# Nanobody variants against Brucella BetI

The target is the HTH-type transcriptional regulator BetI from Brucella melitensis biotype 2.

Target sequence: MPKIGMEPLRRRELIDAAIRTIGQRGSLDVTVAQIAHEAGVSPALAHHYFGGKDKLILATMRHLLRELGRDLNAAIKQANTPHERIAAIIAVNFSATQFAQETIAAWLTFYVHAQQSDDIKRLLRIYARRLHSNLVFALEQLTSRARANRIAEGAGAMIDGLYIRHALGADAPDAASAIALVEDYIAIQLSGQPSAEN

Starting nanobody (VHH), numbered sequentially along the chain: QLQLVESGGGLVQPGGSLRLSCEASGFTFNGYVNYWYRQAPGKQRELVAFIVFGIITNYADSVKGRFTISRDNAKNTVYLQMNSLRPEDTAIYYCVTKRWDGAVLTEYWGKGTPVTVSS

Folding the sequences together gives this model.
Amino acid sequence: MPKIGMEPLRRRELIDAAIRTIGQRGSLDVTVAQIAHEAGVSPALAHHYFGGKDKLILATMRHLLRELGRDLNAAIKQANTPHERIAAIIAVNFSATQFAQETIAAWLTFYVHAQQSDDIKRLLRIYARRLHSNLVFALEQLTSRARANRIAEGAGAMIDGLYIRHALGADAPDAASAIALVEDYIAIQLSGQPSAEN
Amino acid sequence: QLQLVESGGGLVQPGGSLRLSCEASGFTFNGYVNYWYRQAPGKQRELVAFIVFGIITNYADSVKGRFTISRDNAKNTVYLQMNSLRPEDTAIYYCVTKRWDGAVLTEYWGKGTPVTVSS
């Protein structure tokens, strides 16, 4: 097999297969062999690219984070106001890719497994801190930094909760409704007076 | 004055294709979310697809894989490419955008373009 151009394609195929396999099973109790079968490659080739199950899972998480960051950067370049920047940050989490059933199931599975994996926990913390800091950067142009931090914490929790509720199927908000809920929360918080810390 | 004008609707046989267009006048789509909604006779209006900043897209499950939303900034136009059309896709299709006017998020609706898919 030619080495040039084949390794990135094979790695991507395995990562995509990992998302599907983890998402379909709702579990990290998967094998490299199962993921390789889903990708149409041998288990030996999968081990060659990733060295094992744990590294393949982490590469899958890094891929999802990278795609989210790419979409965010592209959307932010189109935003001309702090409100538009906030909208971009929210919307990227509810794209067809990120809000797909298999992708959400994979994220929820990562959250469950993080209690027993420092590497998974570290990657989830990168996601959470990136979301928080991106929101605060935009929000502090509209309100105080203390207020921006509180709003960003609430919005992040709401996005996580909407991912969890998406597992309820037809009873959960669709992507447009989910975006609207987070936008409504932020708009109300920006227009209201801050409550005293009572 | 801000207006959205849909076009490209019409009568088509099942399995056929249509391309809907939505042109904005009085503003640009840059920095906005754009939606396509549809409303069949006697039914509630439903979301079909959306595009945020021309990049971030999502679709209703009923149209996934058949419909594609896109935006052409040079033409200030949003498109809905509808392939493999079914009688259930018969509806009035509305172009919708949300725009920030200062701190206020305002919705703008087109008048709609009818689509009929008849067997």

All structures and binding outcomes here are computational predictions, and none has been measured.

## The three CDR loops

Trial 1 applies N30S/G31R/I55G/A103V to the starting design, the first reference. Binder I55 rests against target A74, while binder N30 and G31 graze target Q78 and E84, and binder A103 grazes target H83. Predicted binding is about the same, so the reference stays. The nanobody adopts a different pose, with S30 and R31 hydrogen bonding to E197 and N198 at the target's C-terminus. The result therefore says little about how these side chains suit the original site.

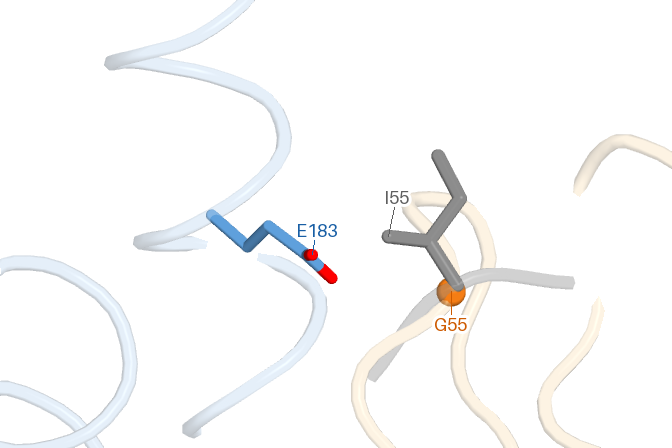
I55G near target E183, with the two binders overlaid, the old side chain in gray, the new one in orange and the target in blue. In every panel, a dashed line is a polar contact in that particular model; the discussion ignores those that don't recur across predictions.

Trial 2 makes N34M/F53P/T57F/L105F. Binder F53 covers target Q78, A79, E84, A87 and A88, and T57 shares a backbone hydrogen bond with target A96. L105 only brushes target E183, and N34 has no lasting contact. Predicted binding is stronger, and this variant becomes the reference. P53 keeps only the Q78 contact, while F105 lies against target H83 and E183. The pose shifts, bringing binder Y32, V33 and I56 onto target E84, A91 and D71, respectively. Less bulk at 53 and more at 105 may seat the loops better, though this trial cannot separate the four mutations.

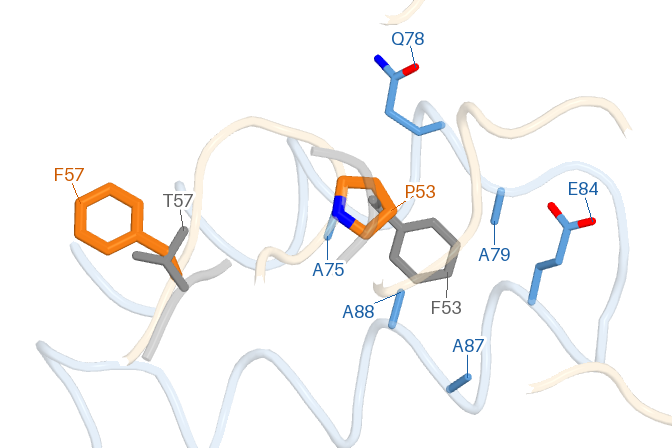
F53P and T57F with target A75, Q78, A79, E84, A87 and A88.

Trial 3 tests N30Q/N58Y/A103L/F105I. Binder N58 hydrogen bonds to the backbone of target F94 and sits against target S95 and A96, while F105 contacts target H83 and E183. N30 and A103 lightly touch target Q78 and A187, respectively. Predicted affinity is far lower, and the mutations are dropped. The model cannot place the nanobody reliably. Replacing two well-engaged side chains, N58 and F105, is a plausible cause.

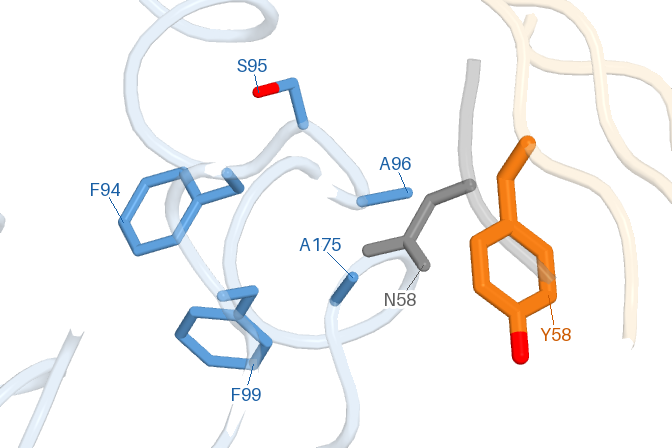
N58Y with target F94, S95, A96, F99 and A175.

## Contacts at target Q78, H83, E84 and F94

Trial 4 makes F105L alone, removing the CDR3 ring that lies against target H83 and E183. This is predicted to weaken binding, so F105 stays. Leucine still reaches E183 but loses H83, and binder W100 loses its hydrogen bond to the same histidine. New CDR3 contacts, including those with target I186 and L190, do not compensate. A broad, flat ring probably spans H83 and E183 better than a branched aliphatic group.

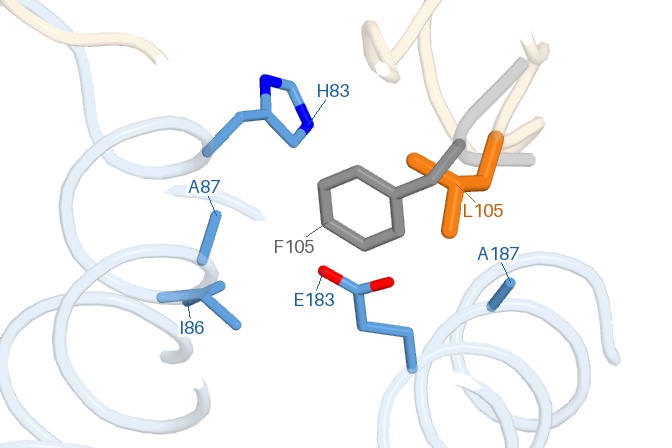
F105L with target H83, I86, A87, E183 and A187.

Trial 5 makes Y32R in CDR1, where the tyrosine leans on target E84. The variant ranks far lower and is set aside. R32 forms a salt bridge with E84, but binder V33, F50 and I56 lose their contacts with target A91, A175 and S95, respectively. Accommodating the long arginine may disturb packing elsewhere, and a surface salt bridge often barely repays the cost of stripping water from its charges.

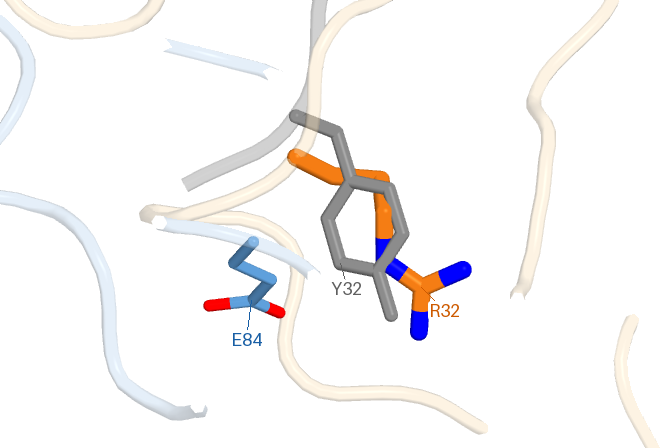
Y32R beside target E84.

Trial 6, P53F, restores the starting residue where the CDR2 proline touches target Q78. Predicted binding is much weaker, and proline is retained. The phenylalanine reaches target Q78, A79 and A88, but the pose shifts: binder Y32 leaves target E84, and binder V33 and V52 leave target A91. The large ring seems to gain local contact at the expense of the overall fit. Proline may also help by stiffening the loop.

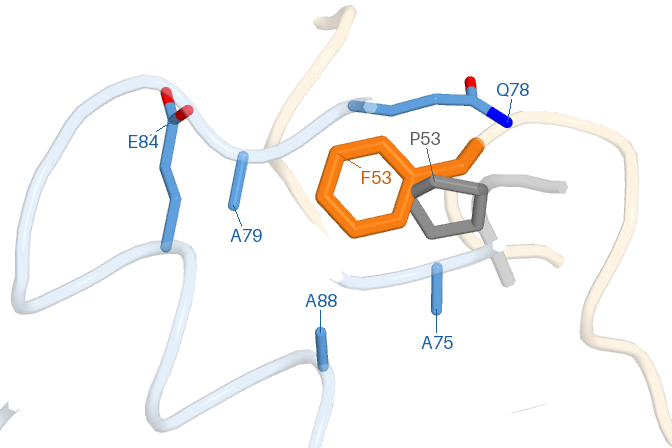
P53F with target A75, Q78, A79, E84 and A88.

Trial 7 makes N58F, replacing the amide that bonds to the backbone of target F94 and nestles against target S95 and A96. The mutation is predicted to be very harmful and is not kept. No reliable pose emerges. Phenylalanine cannot make that hydrogen bond and may be too bulky so close to the target's main chain. The tyrosine in trial 3 could have a similar problem of fit.

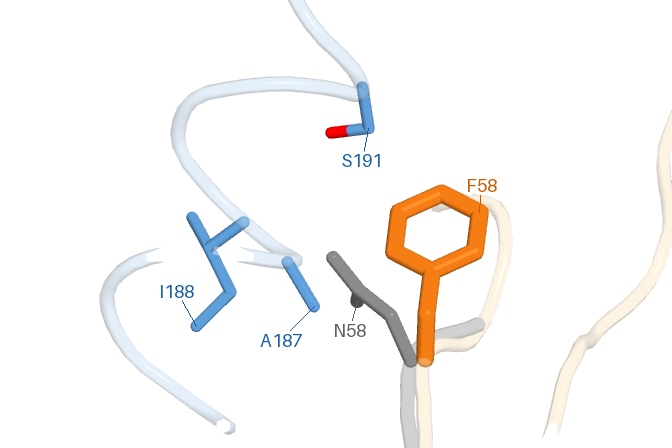
N58F in an overlay of the two binders, with target A187, I188 and S191.

Trial 8 makes Y32H, again changing the ring that rests on target E84. Predicted affinity is higher, and the variant becomes the reference. H32 keeps the E84 contact, and binder T28 now touches target N80 and hydrogen bonds to E84, although V33 loosens from target A91. The smaller polar ring probably lets CDR1 settle closer. Together with Y32R, this suggests that shape matters more here than an opposite charge.

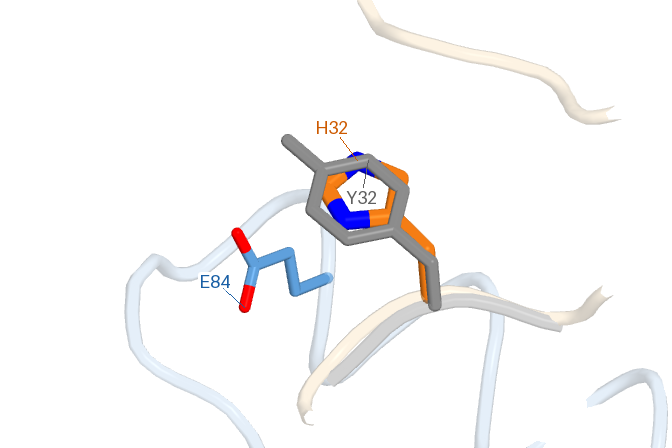
Y32H beside target E84.

## CDR1 and the aromatic contacts

Trial 9 changes CDR1 with G31S/H32R/V33F/Y35F. Binder H32 rests on target E84 and Y35 on target A176. G31 skims target Q78, N80 and E84, and V33 skims target A87 and A91. Predicted binding is far weaker, so the reference holds. The pose is too uncertain to assign contacts. Arginine at 32 is a suspect after trial 5, but added bulk at 31 or 33, or the lost hydroxyl at 35, could contribute.

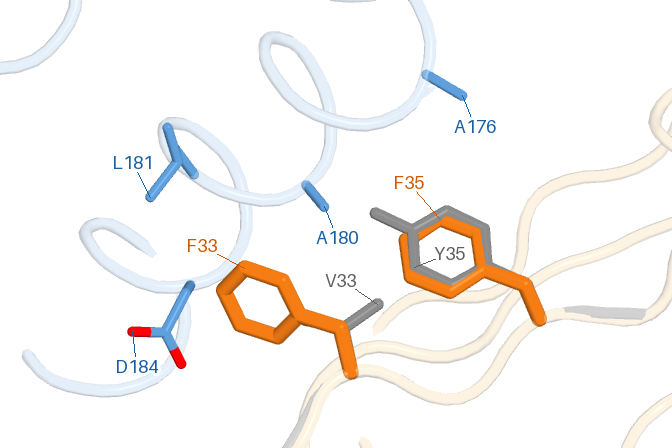
V33F and Y35F in an overlay of the two binders, with target A176, A180, L181 and D184.

Trial 10 combines V33I/F50Y/N58W/W100T. Binder V33 lies near target A87 and A91, F50 covers target A175 and I179, and N58 bonds to target F94. W100 hydrogen bonds to target H83 and presses against H83 and A187. The variant ranks far lower and is discarded. It has no dependable pose. A ring at 58 could be enough to explain this, as in trial 7, and threonine at 100 also gives up a large packing surface.

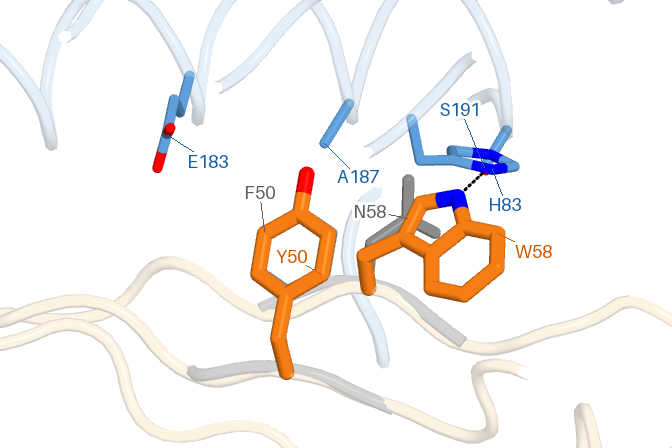
N58W and F50Y in an overlay of the two binders, with target H83, E183, A187 and S191.

Trial 11 makes N30S/V33I/V104T/F105L. Binder N30 hydrogen bonds to target Q78 and N80, and F105 spans target H83 and E183. V33 grazes target A87 and A91, and V104 grazes target A187. The set is predicted to weaken binding greatly and is not adopted. I33 gains contact with A87, but S30 loses the hydrogen bonds, L105 loses H83 and T104 has no stable contact. Binder T28 and V52 lose contacts too. F105L probably explains part of the drop, given trial 4, but the rest cannot be assigned.

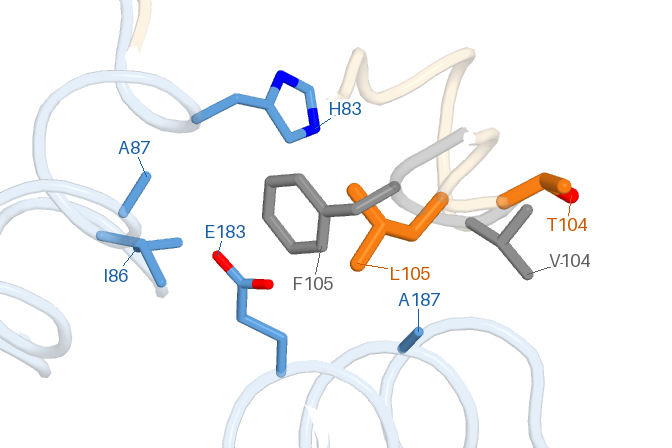
F105L and V104T with target H83, I86, A87, E183 and A187.

Trial 12 introduces G31Q/F50V/V52D/F105Y. Binder F50 lies on target A175 and I179, V52 on target A91, and F105 on target H83 and E183. G31 makes only glancing contact around target N80. Predicted affinity is much lower, leaving the reference in place. The model finds no convincing arrangement. Aspartate would put a charge against a methyl group, and valine at 50 would cover less nonpolar surface, but neither effect is isolated.

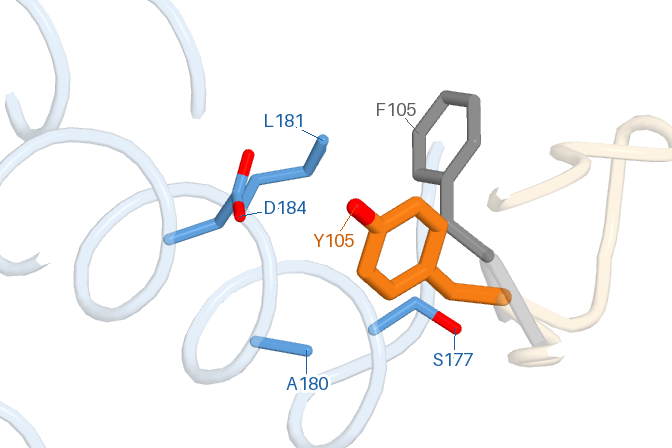
F105Y in an overlay of the two binders, with target S177, A180, L181 and D184.

Trial 13 tests N30Y/G31Y/V33L/W100F. Binder N30 bonds to target Q78 and N80, with G31 just alongside, and V33 brushes target A87 and A91. W100 bonds to target H83 and also touches target A187. Predicted binding is far weaker, and none of the mutations is carried forward. The placement is again uncertain. Larger side chains may crowd CDR1, and phenylalanine lacks the indole NH that lets tryptophan donate a hydrogen bond.

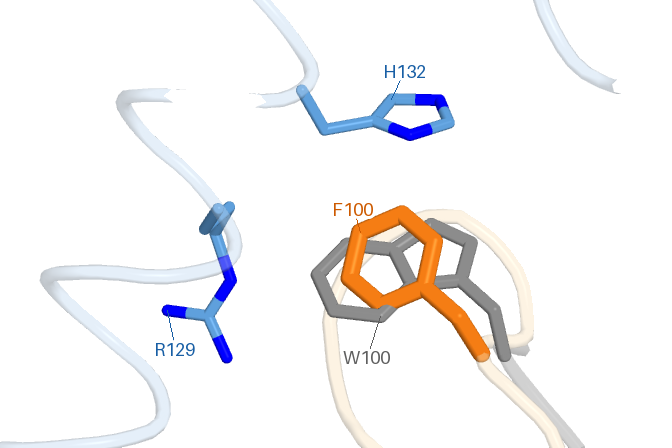
W100F in an overlay of the two binders, with target R129 and H132.

## The CDR1 edge at target Q78 and N80

Trial 14 makes F29L at a binder position with no persistent target contact. The mutation is predicted to be harmless but offers no gain, so F29 stays. L29 does not engage the target either. The contacts of binder T28 and the bond from N30 to target Q78 disappear, while binder V33, P53 and V104 gain packing. These indirect changes may cancel out.

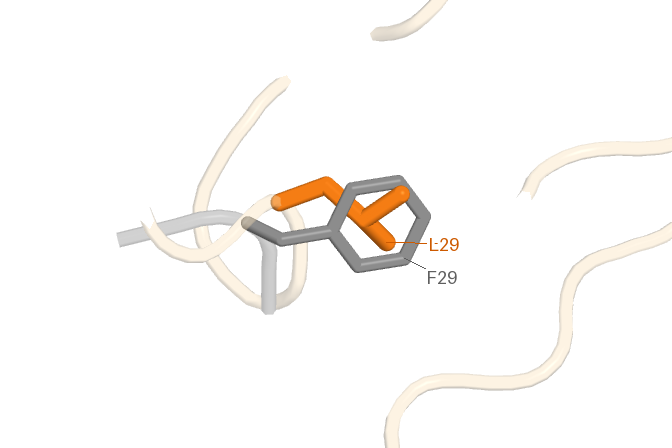
F29L in CDR1, with no target residue near enough to draw.

Trial 15 makes N30S alone, shortening the side chain that hydrogen bonds to target Q78 and N80. Predicted affinity is essentially unchanged, and the reference keeps N30. Serine only grazes those residues and binder T28 loses its bond to target E84, while N58 gains a bond to the backbone of target S95 and V104 meets target A187. The N30 bonds may be worth little because water can replace them. N30S by itself is thus unlikely to explain trial 11.

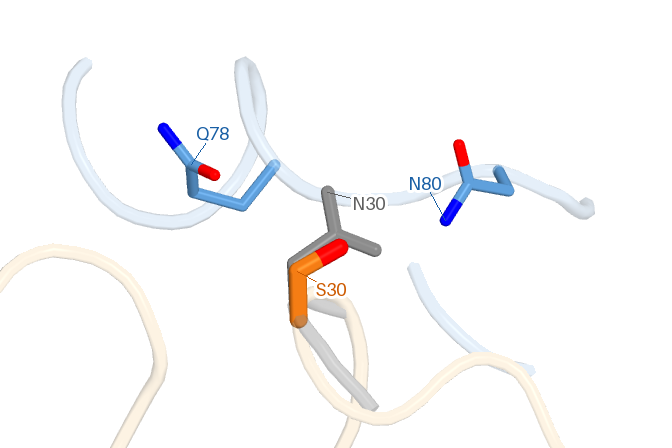
N30S with target Q78 and N80.

Trial 16 makes G31R where the binder's glycine lightly touches target Q78, N80 and E84. The variant ranks far lower, and glycine remains. R31 lies against N80 and E84, but binder T28 loses N80, N30 loses its bond to Q78, and H32 loses E84. Arginine appears to push its neighbors off the target. The same mutation is tolerated in trial 1, but with other mutations and in a different pose, so the need for a small residue probably belongs to this binding mode.

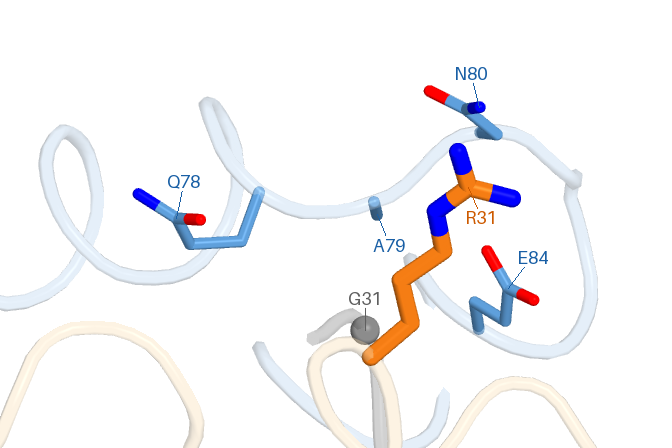
G31R with target Q78, A79, N80 and E84.

## CDR2 and the neighboring loops

Trial 17 makes F57T, returning to the starting residue at the position whose backbone hydrogen bonds to that of target A96. Predicted binding is slightly stronger, and this variant becomes the reference. The backbone bond persists, and binder P53 gains contact with target A75. A main-chain interaction can be made by either residue, so T57F is unlikely to have driven the gain in trial 2. The contacts at 57 do not explain the small preference for threonine.

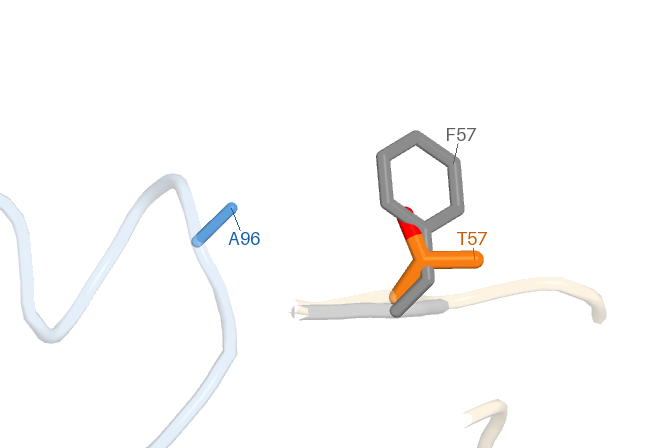
F57T beside target A96.

Trial 18 makes N30S in this new reference, where the asparagine still bonds to target Q78 and N80. The variant ranks about level and is not carried forward. Serine again makes only faint contact and binder T28 again loses its bond to target E84, while the backbone of binder A103 gains one to target S191. As in trial 15, the bonds at this edge appear replaceable.

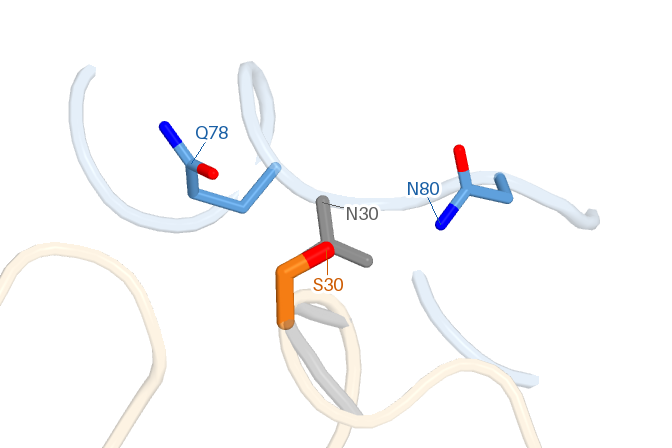
N30S next to target Q78 and N80.

Trial 19 combines N30R/P53F/V104T/F105L. Binder N30 bonds to target Q78 and N80, P53 sits on target A75 and Q78, V104 skims target A187, and F105 covers target H83 and E183. The combination is predicted to be very harmful, so the reference stands. No trustworthy pose is found. P53F and F105L each weaken predicted binding alone, making them likely contributors, while the effects of the other two are unresolved.

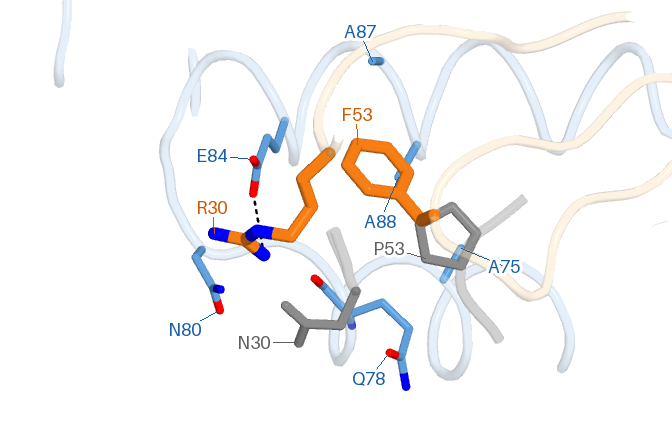
P53F and N30R with target A75, Q78, N80, E84, A87 and A88.

## The whole interface

The best design is the variant from trial 17, which differs from the start by Y32H/N34M/F53P/L105F. Its predicted binding is far stronger than that of the starting design, and its interface is modelled with confidence. Single-mutation trials support H32, P53 and F105. M34 makes no steady contact and is never tested alone.

Final sequence: QLQLVESGGGLVQPGGSLRLSCEASGFTFNGHVMYWYRQAPGKQRELVAFIVPGIITNYADSVKGRFTISRDNAKNTVYLQMNSLRPEDTAIYYCVTKRWDGAVFTEYWGKGTPVTVSS

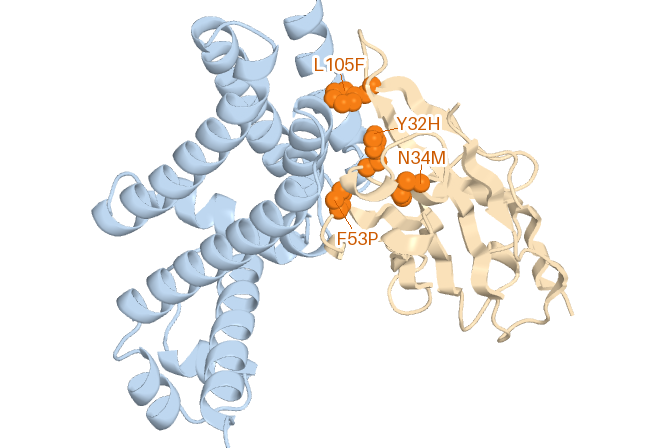
The final complex, with the target in pale blue, the binder in pale orange and the side chains that differ from the start as orange spheres.

## What BetI wants from a binder

The predictions favor a close fit to BetI's alanine-rich helices, supported by a few well-placed hydrogen bonds. On the binder, they favor a compact ring at 32 against target E84, proline at 53 against target A75 and Q78, asparagine at 58 bonded to the backbone of target F94, and phenylalanine at 105 across target H83 and E183. Glycine at 31 appears to leave room for the rest of CDR1.

The final model also places binder Y35, L47 and F50 on the patch formed by target A175, A176 and I179, and V52 on target A91. Binder K98 forms a salt bridge with target E183, and W100 lies against target H83, A187 and L190. These residues are reasonable to preserve, although no trial isolates them. There is more latitude at binder positions 29 (phenylalanine or leucine), 30 (asparagine or serine) and 57, which contacts the target through its backbone.

In this pose, the predictions argue against arginine at 31 or 32, a bulky aromatic ring at 53 or 58, and leucine in place of the ring at 105. They favor side chains that let all three loops sit on the target together, even over alternatives that add a salt bridge or more local contact.